The target was a dual specificity phosphatase 29-like protein (isoform X2) from Trichomycterus rosablanca, possibly just one domain of it. The site comprised a strand, the helices beside it and their connecting loops, a mixture of hydrophobic and polar surface.

Target sequence: MKSGPTSSSLMRRRTAKDVDLLKSLEVTHVVNAADGPAHIDTGPAFYSDTHIQYHGVEAPDSRDFDLAAFFCSTSQFIHTALSQQSGKVLVHCARGVSRSATLVLAYLMIHEGLTIAEAIEAVRAHRNILPNAGFLQQLRDLDATLTLQRRNITHNNKD

The starting design, a 65-residue minibinder: QKKKEVAEMILPRYRIEKDKDGKLSKVTLTLDFLDEDGNLVERIEIPTDRNFTEEEIKQIEEEEQ

Folding the sequences together gives this model.
């Protein structure tokens, strides 16, 4: 009758298998959107012996969480990894892909210049991997900001 | 236990497409959606219109090897 989530699902992200997986994939950079209290010791210290660069975001998969506060820093980290020779970045969260997808969509909008509609259409064409409703709204707010920035540049040029 | 193809991780990567003659045709950004064991669940290709320098293209080519 015990119906709560098991601790085994929370412990998957800390096994020695996870490090071996990262090495087999030749990952050099990790974005971890795992929730807090990932019992802290899984952050940079956990990866220090692997020479993997780490960017942690303590984000619960909750529509009330302000994930947007991390869009720019996370996008820059992804961009840096993709710009380095042999750089390979893995974006992951503790369960599912909602947080990871949100951060990647933000990267597409910021560094690849996509609108939110373009970014979501690219992903949805192949699979129903969508952020939760709160994260989606935060991406809409980002889109409005980026659109305003583009209008300011375009408007000034056309004067 | 029922094994589900649930994506847990995303691996973005630039890739080069070559024509039949081995010449650069275009650069794409792929998003590999992986399960918790690192198996590919789905790959999504996003055309990029970024300008890549010859040096950047060479680096991407070397990484595909």
């Amino acid at each position: 009758m015990k119906s709560g989530p098991t601790s085994s699902s929370l412990m998957r992200r800390r096994t020695a298998k996870d490090v071996d997986l990262l090495k087999s994939l030749e990952v050099t950079h990790v974005v971890n959107a795992a929730d807090g209290p990932a019992h802290i010791d899984t952050g940079p210290a956990f990866y220090s012996d692997t020479h993997i660069q780490y960017h942690g975001v303590e984000a619960p998969d909750s529509r009330d969480f302000d994930l947007a506060a991390f869009f720019c820093s996370t996008s820059q980290f992804i961009h840096t990894a993709l710009s380095q020779q042999s750089g390979k970045v893995l974006v992951h969260c503790a369960r599912g892909v909602s947080r990871s997808a949100t951060l990647v969509l933000a990267y597409l909008m910021i560094h690849e210049g996509l609108t939110i509609a373009e970014a979501i259409e690219a992903v949805r064409a192949h699979r129903n991997i969508l952020p939760n409703a709160g994260f989606l709204q935060q991406l809409r707010d980002l889109d409005a900001t980026l659109t305003l920035q583009r209008r300011n540049i375009t408007h000034n040029n056309k004067d | 236990q029922k094994k589900k193809e649930v994506a847990e991780m995303i691996l973005p990567r630039y890739r080069i497409e070559k024509d039949k003659d081995g010449k650069l045709s275009k650069v794409t950004l792929t998003l590999d959606f992986l399960d918790e064991d690192g198996n590919l669940v789905e790959r999504i290709e996003i055309p990029t219109d970024r300008n890549f320098t010859e040096e950047e293209i060479k680096q991407i080519e070397e990484e595909e090897q």

All structures and outcomes here came from computational prediction, and none was measured in a laboratory. Each round made a few swaps in the best binder so far, called the parent, and was judged against it.

At the start, the binder's first strand lay along the target's strand from Val89 to His92. Its second and third strands faced target helices and nearby loops, while its helix reached the target loop around Gln85 and Ser86.

Round 1 changed isoleucine 10 to proline, leucine 29 to valine and leucine 31 to valine, and the modelled interface deteriorated sharply. The binder could no longer be placed reliably. Ile10 had hydrogen-bonded backbone to backbone with the target's Val91 and nestled among Val97, Ser100, Ala101 and Val104. Proline lacks the amide hydrogen used in strand pairing, making it a likely culprit, although shortening the leucines may also have cost contact with the target's Glu112 and Val104.

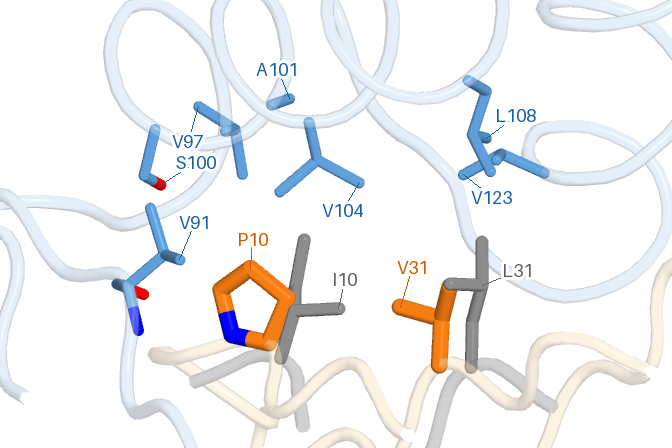
Isoleucine 10 to proline and leucine 31 to valine, with old side chains gray, new ones orange and target residues, including Val91 and Val104, blue. Each close-up shows one of several predicted models, with close polar atoms joined by dashes; the discussion ignores those that don't recur across predictions.

In round 2, leucine 11 to lysine and tyrosine 14 to lysine gave a design predicted to bind more weakly. Lys11 left the target's Lys88 and Leu90 for a hydrogen bond to the Leu25 backbone. Lys14 still touched the target's Leu82 and formed a salt bridge with Glu112, but lost tyrosine's hydrogen bond to Tyr107. The new polar contacts apparently did not repay what was given up.

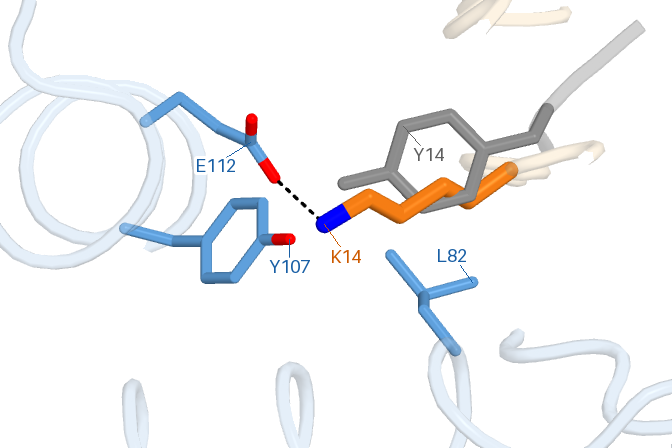
Tyrosine 14 to lysine, beside the target's Leu82, Tyr107 and Glu112.

Round 3 combined arginine 13 to glutamate with tyrosine 14 to glycine. Predicted binding was far weaker, and no dependable arrangement emerged. Arg13 had lain near the target's like-charged Lys88, so glutamate might have seemed a better partner. Glycine, however, removed the tyrosine side chain and is poorly suited to a strand, which could have outweighed any electrostatic benefit.

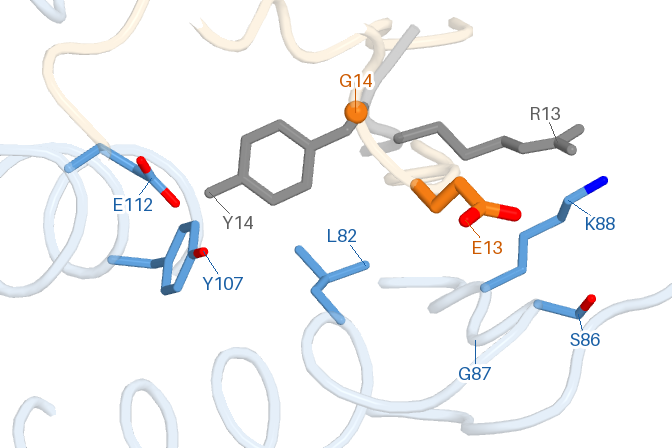
Arginine 13 to glutamate and tyrosine 14 to glycine, near the target's Lys88, Tyr107 and Glu112.

With isoleucine 10 to tryptophan and tyrosine 14 to arginine in round 4, the modelled interface deteriorated greatly. Trp10 kept the backbone pairing with the target's Val91 and reached Val123 and Ile129, but left Val97. Arg14 made a salt bridge with the target's Glu112 while losing the bond to Tyr107, and the binder's Glu63 came away from Ser86. The bulky indole may have fitted poorly despite its longer reach.

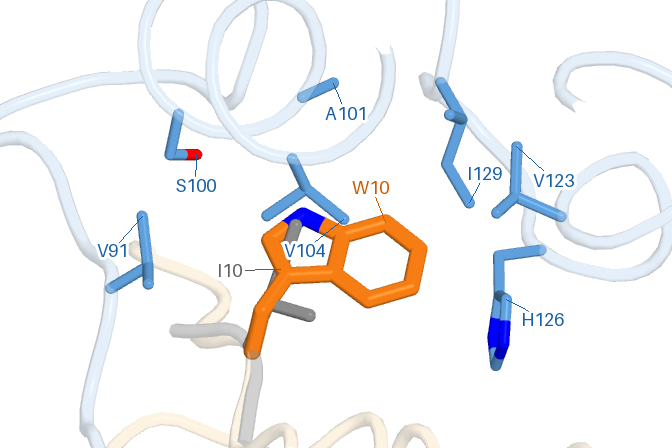
Isoleucine 10 to tryptophan, among the target's Val91, Val104, Val123 and Ile129.

Round 5 swapped leucine 29 to phenylalanine, glutamate 42 to alanine and glutamate 63 to lysine, and the design was predicted to bind more weakly. Phe29 reached the target's Leu82, Tyr107 and Leu108, while the binder's Tyr14 lost its hold on Leu82 and Tyr107, suggesting that the rings competed for space. Ala42 still touched the target's His126, and Lys63 bonded to the backbone of Gly87 instead of Ser86.

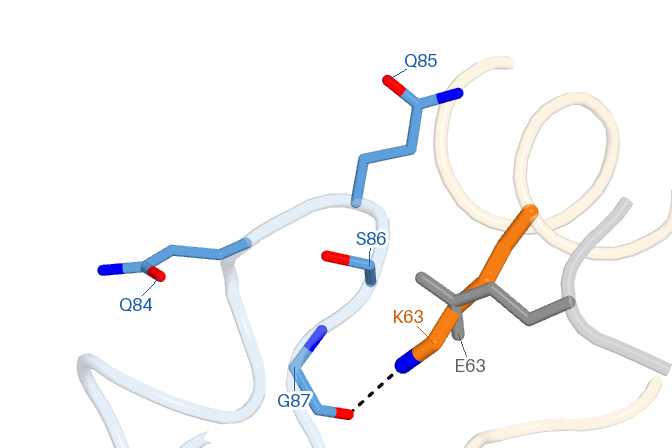
Glutamate 63 to lysine, at the target loop from Gln84 to Gly87.

Round 6 introduced glutamate 42 to lysine and glutamine 59 to arginine. This design was predicted to bind more tightly and became the parent. Where Gln59 had simply rested against the target's Gln85, Arg59 lay along Ser83, Gln84 and Gln85 and hydrogen-bonded to the backbone of Leu82 and Gln84. Arginine's long reach and hydrogen-bond donors suit the exposed carbonyls at a helix end. Lys42 added the target's Ala125 to its contact with His126, and the binder's Glu8 gained a hydrogen bond to His126. Either swap could have contributed.

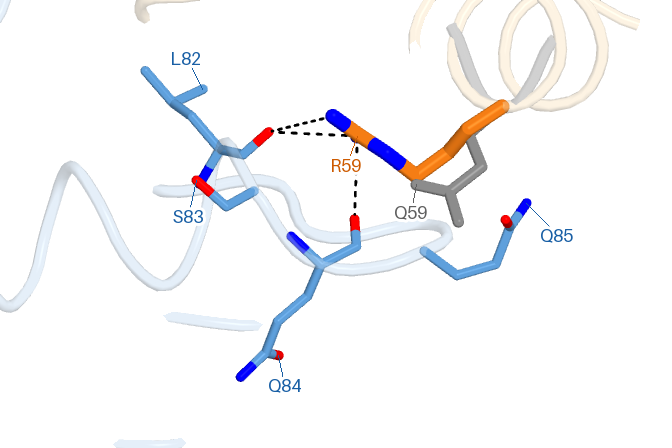
Glutamine 59 to arginine, beside the target's Leu82, Ser83, Gln84 and Gln85.

In round 7, lysine 42 to glutamate and arginine 59 to glutamine were joined by phenylalanine 52 to tyrosine, and the modelled interface deteriorated. Tyr52 gained a hydrogen bond to the target's Glu112, and Glu42 bonded to His126, but Gln59 touched only Ser83. The lost backbone bonds offered a plausible explanation, consistent with the previous round.

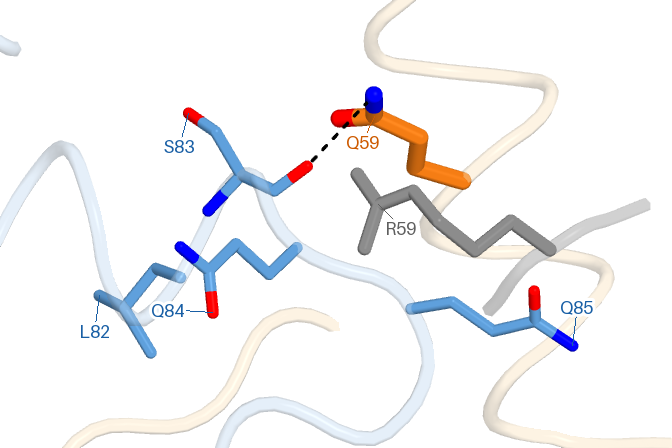
Arginine 59 to glutamine, with the target segment from Leu82 to Gln85.

Glutamate 36 to leucine and glutamate 63 to tyrosine, in round 8, weakened predicted binding. Leu36 remained at the fringe, near the target's Arg14 and Leu21. Tyr63 exchanged the bond to the target's Ser86 backbone for one to Lys88, and the binder's Ile10 lost contact with Val97. Removing acidic groups near basic target residues may have been unfavorable.

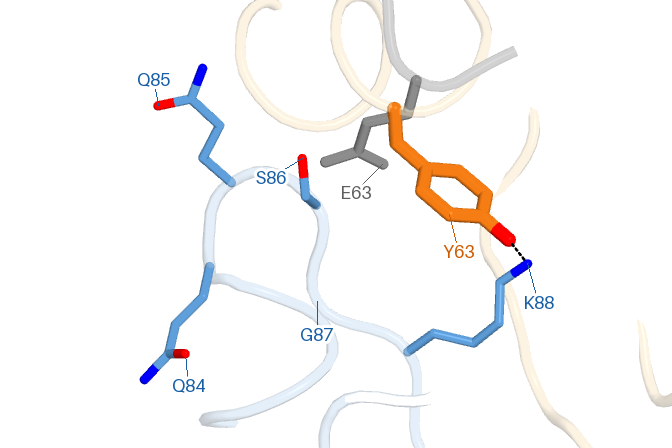
Glutamate 63 to tyrosine, near the target's Ser86 and Lys88.

Round 9 changed phenylalanine 33 to methionine and aspartate 37 to asparagine. The modelled interface was essentially unchanged, and the parent was kept. Met33 gave up the target's His126 but stayed against Ile129, so a flexible hydrophobic chain seemed an adequate substitute for the ring. Asn37, like the aspartate, only grazed the target's Lys17 and Leu21. The bond from the binder's Glu8 to His126 vanished without evident cost.

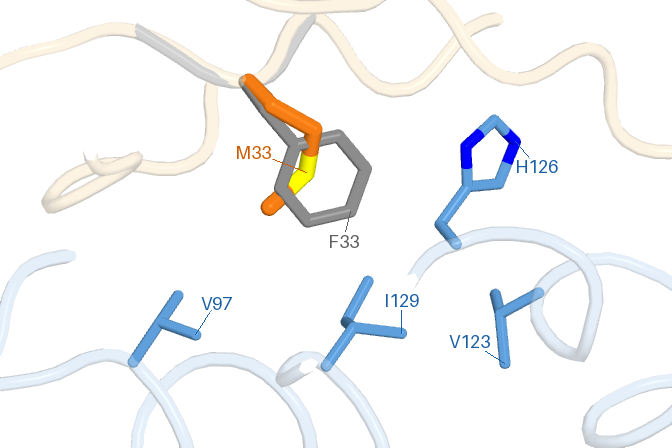
Phenylalanine 33 to methionine, near the target's His126 and Ile129.

Round 10 brought together proline 12 to arginine, leucine 29 to tyrosine and arginine 59 to glutamate, a combination predicted to bind much more weakly. The binder shifted, with its Met9 now pairing with the target's Val91. Tyr29 hydrogen-bonded to the target's Glu112, but Arg12 left Val89 and sat near the like-charged Lys88. Glu59, unable to donate hydrogen bonds to backbone carbonyls, merely brushed Ser83. Both charge changes were plausible liabilities.

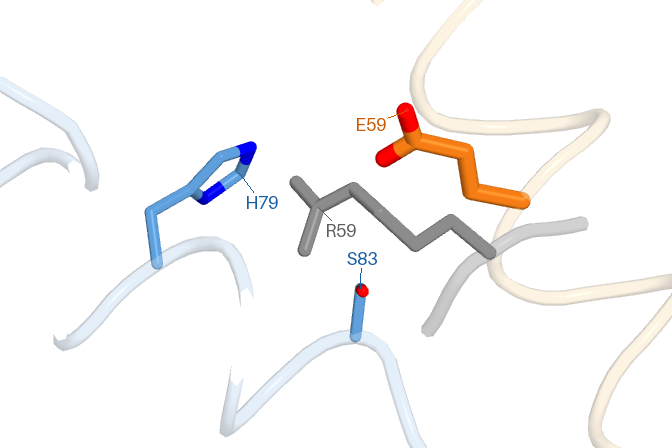
Arginine 59 to glutamate near the target's His79 and Ser83, with the old binder laid onto the new pose.

After isoleucine 10 to threonine and isoleucine 44 to valine in round 11, the modelled interface deteriorated severely, leaving the binder's position uncertain. Threonine keeps isoleucine's branching but would put a hydroxyl into the largely hydrophobic pocket by the target's Val97 and Val104. Valine would shorten the side chain that had met Val123 and His126.

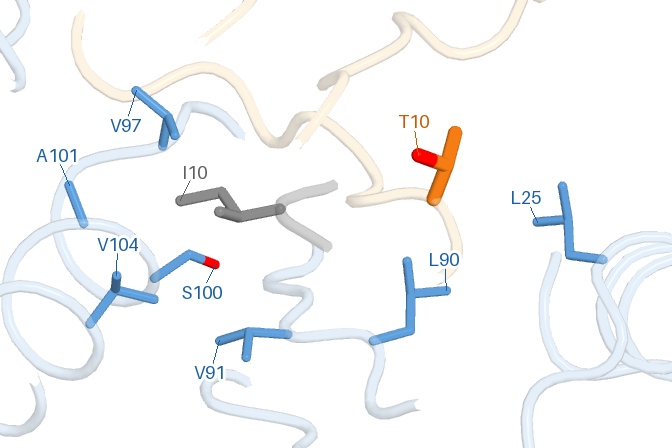
Isoleucine 10 to threonine near the target's Val91, Val97 and Val104, with the variant laid onto the earlier design's pose.

Round 12 paired leucine 11 to histidine with isoleucine 44 to valine, and the design was predicted to bind more weakly. His11 bonded to the target's Val89 backbone but lost Leu90, while Val44 gave up Val123 and His126 and scarcely reached Ala122. Both swaps thus reduced hydrophobic contact. Because Val44 was compatible with a defined complex here, Thr10 probably accounted for the greater damage in round 11.

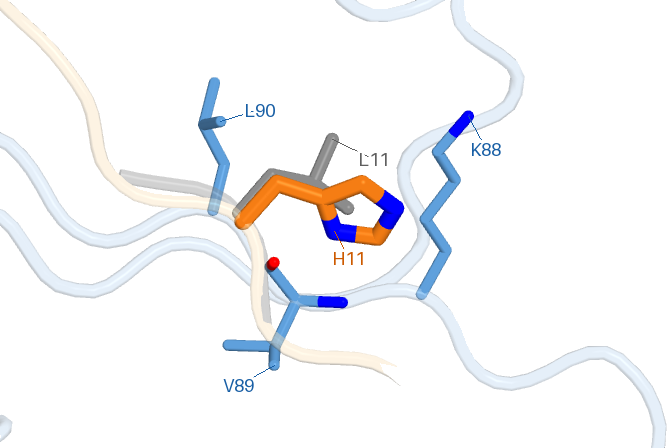
Leucine 11 to histidine, beside the target's Lys88, Val89 and Leu90.

Glutamate 5 to arginine and valine 41 to isoleucine, in round 13, left predicted binding about the same, and neither was retained. Arg5 came only lightly against the target's Gly96 and Asn128, and Ile41 skimmed His126 as valine had. Both positions appeared too peripheral to matter much.

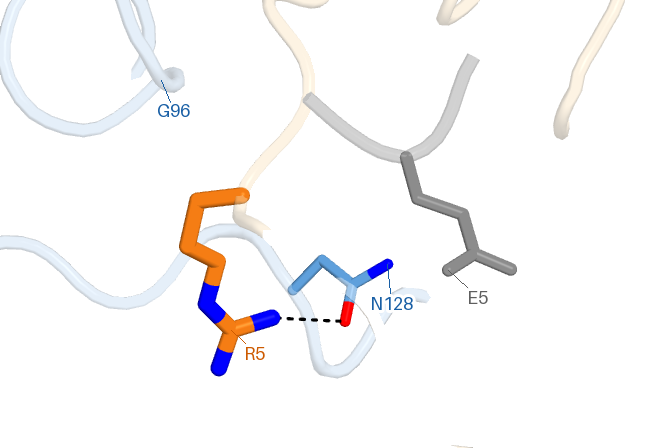
Glutamate 5 to arginine near the target's Gly96 and Asn128, with the old binder laid onto the new pose.

Round 14 tested phenylalanine 33 to alanine with glutamate 63 to arginine, and the modelled interface deteriorated. Unlike methionine, alanine hardly reached the target's Ile129. Arg63 moved its backbone hydrogen bond from the target's Ser86 to Gly87, as lysine had. Lost hydrophobic bulk, a positive charge on the loop carrying Lys88, or both could have been responsible.

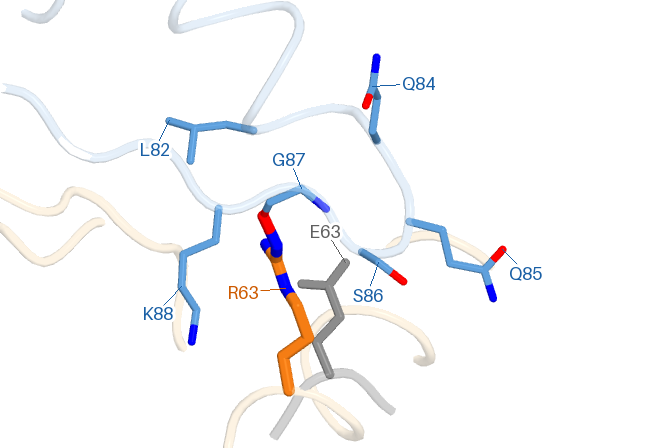
Glutamate 63 to arginine, at the target loop containing Ser86, Gly87 and Lys88.

In round 15, leucine 29 to threonine, isoleucine 44 to leucine and glutamate 63 to asparagine made predicted binding far weaker. The binder shifted, and Thr29 had little contact with the target's Glu112. Yet Leu44 lay against the target's Ala122 and Val123, and Asn63 bonded to the backbone of Gln84 and Ser86. These contacts did not explain so large a loss.

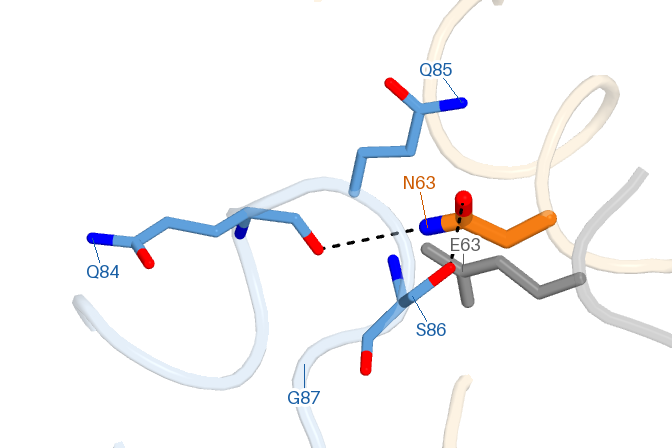
Glutamate 63 to asparagine, beside the target's Gln84, Gln85 and Ser86.

Round 16 combined aspartate 37 to glutamate with glutamate 63 to tyrosine, and the modelled interface deteriorated. The longer Glu37 formed a salt bridge with the target's Lys17, and Tyr63 again bonded to Lys88. However, the binder's Arg59 lost its backbone bonds to Leu82 and Gln84, and its Ile46 left Leu114. Tyrosine may have disturbed the seating of the binder's helix.

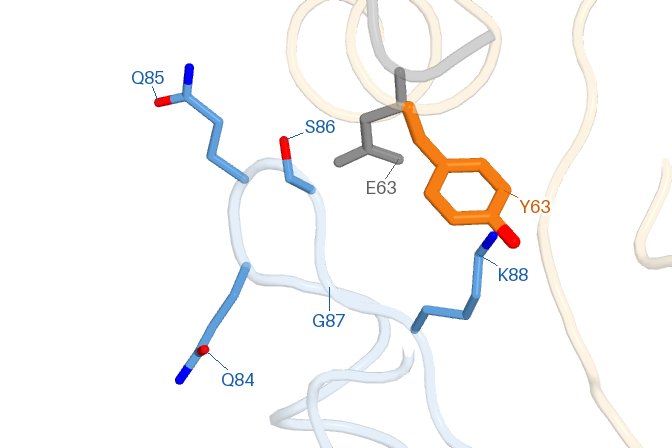
Glutamate 63 to tyrosine, with the target's Ser86, Gly87 and Lys88.

With glutamate 8 to leucine and leucine 29 to phenylalanine, the round 17 design was predicted to bind more weakly. Leu8 traded a hydrogen bond to the target's His126 for contact with Val97. Phe29 again reached Leu82, Tyr107 and Leu108, while the binder's Phe33 lost His126 and its Arg59 lost the bond to Gln84. The larger ring may have displaced contacts elsewhere.

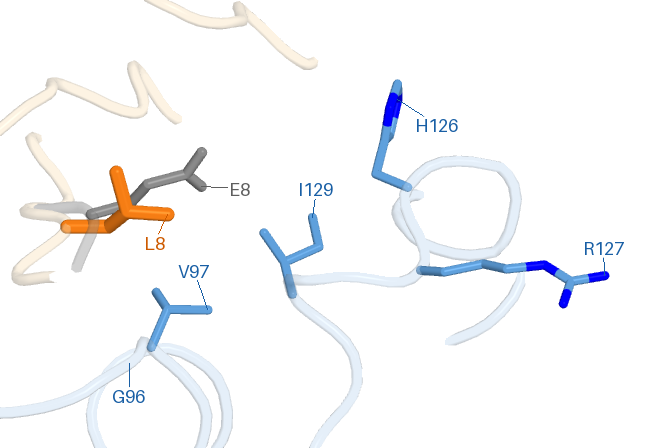
Glutamate 8 to leucine, near the target's Val97 and His126.

Round 18 swapped glutamate 8 to methionine, methionine 9 to isoleucine and arginine 50 to asparagine. The modelled interface deteriorated drastically, with no trustworthy placement of the binder. Glu8 had bonded to the target's His126, Met9 had covered Leu90 and His92, and Arg50 had only skirted Glu112. A shorter, branched residue at position 9 might have fitted badly, but the cause remained unresolved.

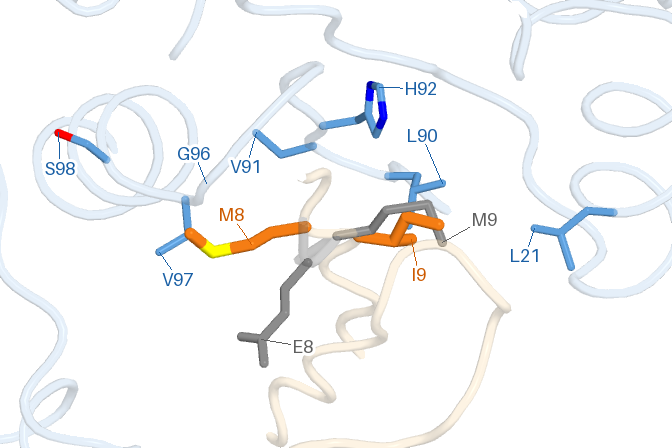
Glutamate 8 to methionine and methionine 9 to isoleucine near the target's Leu90, His92 and Val97, with the variant laid onto the earlier design's pose.

Round 19 changed proline 12 to glutamine, threonine 48 to serine and aspartate 49 to lysine. The design was predicted to bind more tightly and replaced the parent. Asp49 had made no lasting contact, whereas Lys49 paired backbone to backbone with the target's Glu112, lay along Gly113 and Leu114, and formed a salt bridge with Glu118. A positive charge suited this acidic patch. Ser48 hydrogen-bonded to Glu112, which threonine had only grazed in the parent.

The binder's first strand also slid by one residue. Gln12 met the target's Lys88 rather than Val89, Met9 took over the pairing with Val91 and the pocket by Val104, and Leu11 paired with Val89. Removing proline may have permitted this, but round 10 had shown a similar shift with the opposite outcome, and no swap could be credited alone.

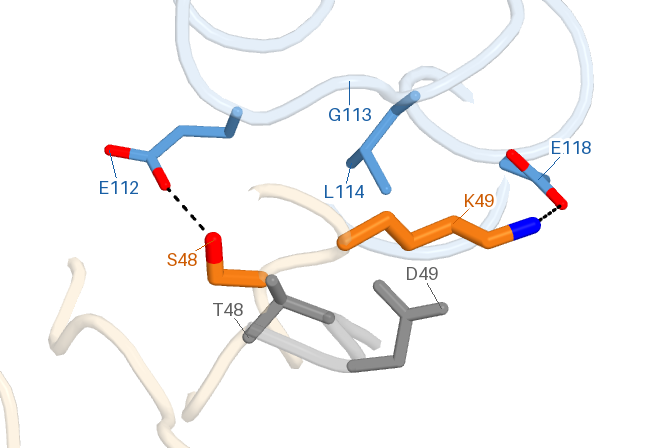
Aspartate 49 to lysine and threonine 48 to serine, beside the target's Glu112, Gly113, Leu114 and Glu118.

The round 19 design was the best overall and was predicted to bind far more tightly than the start. It carried Gln12, Lys42, Ser48, Lys49 and Arg59.

Final sequence: QKKKEVAEMILQRYRIEKDKDGKLSKVTLTLDFLDEDGNLVKRIEIPSKRNFTEEEIKRIEEEEQ

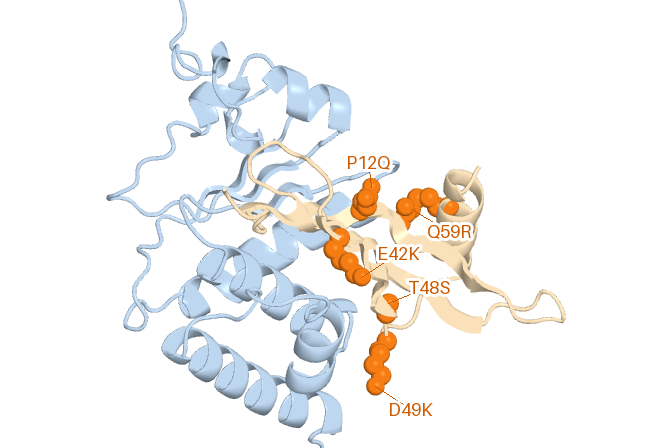
The whole final complex, with the target pale blue, the binder pale orange and side chains that differ from the start as orange spheres.

The predictions favored a binder strand paired with the target's Val89 and Val91, presenting medium-sized hydrophobic side chains: finally Met9 against Ala101 and Val104, Ile10 against Leu90, and Leu11 against Ile78 and Leu82. The binder's Tyr14 supplied both a ring for Leu82 and a hydroxyl for Tyr107 and Glu112. Leucine at binder position 29, a sizeable hydrophobic residue at 33 and isoleucine at 46 completed the packing.

Around that core, the predictions favored hydrogen-bond donors and positive charge at binder positions 48 to 50, facing the target's Glu112 and Glu118, and glutamate at 63 beside Ser86. Arg59 and Lys42 arrived with a gain, although in the final complex Arg59 touched only Ser83 and Lys42 had no steady contact. Designs fared worse with proline, threonine or tryptophan at position 10, polar residues at 11, aromatic rings at 29, or replacements at 14, 44 or 63. Since those swaps always came with others, they marked choices to treat with caution rather than individually established causes.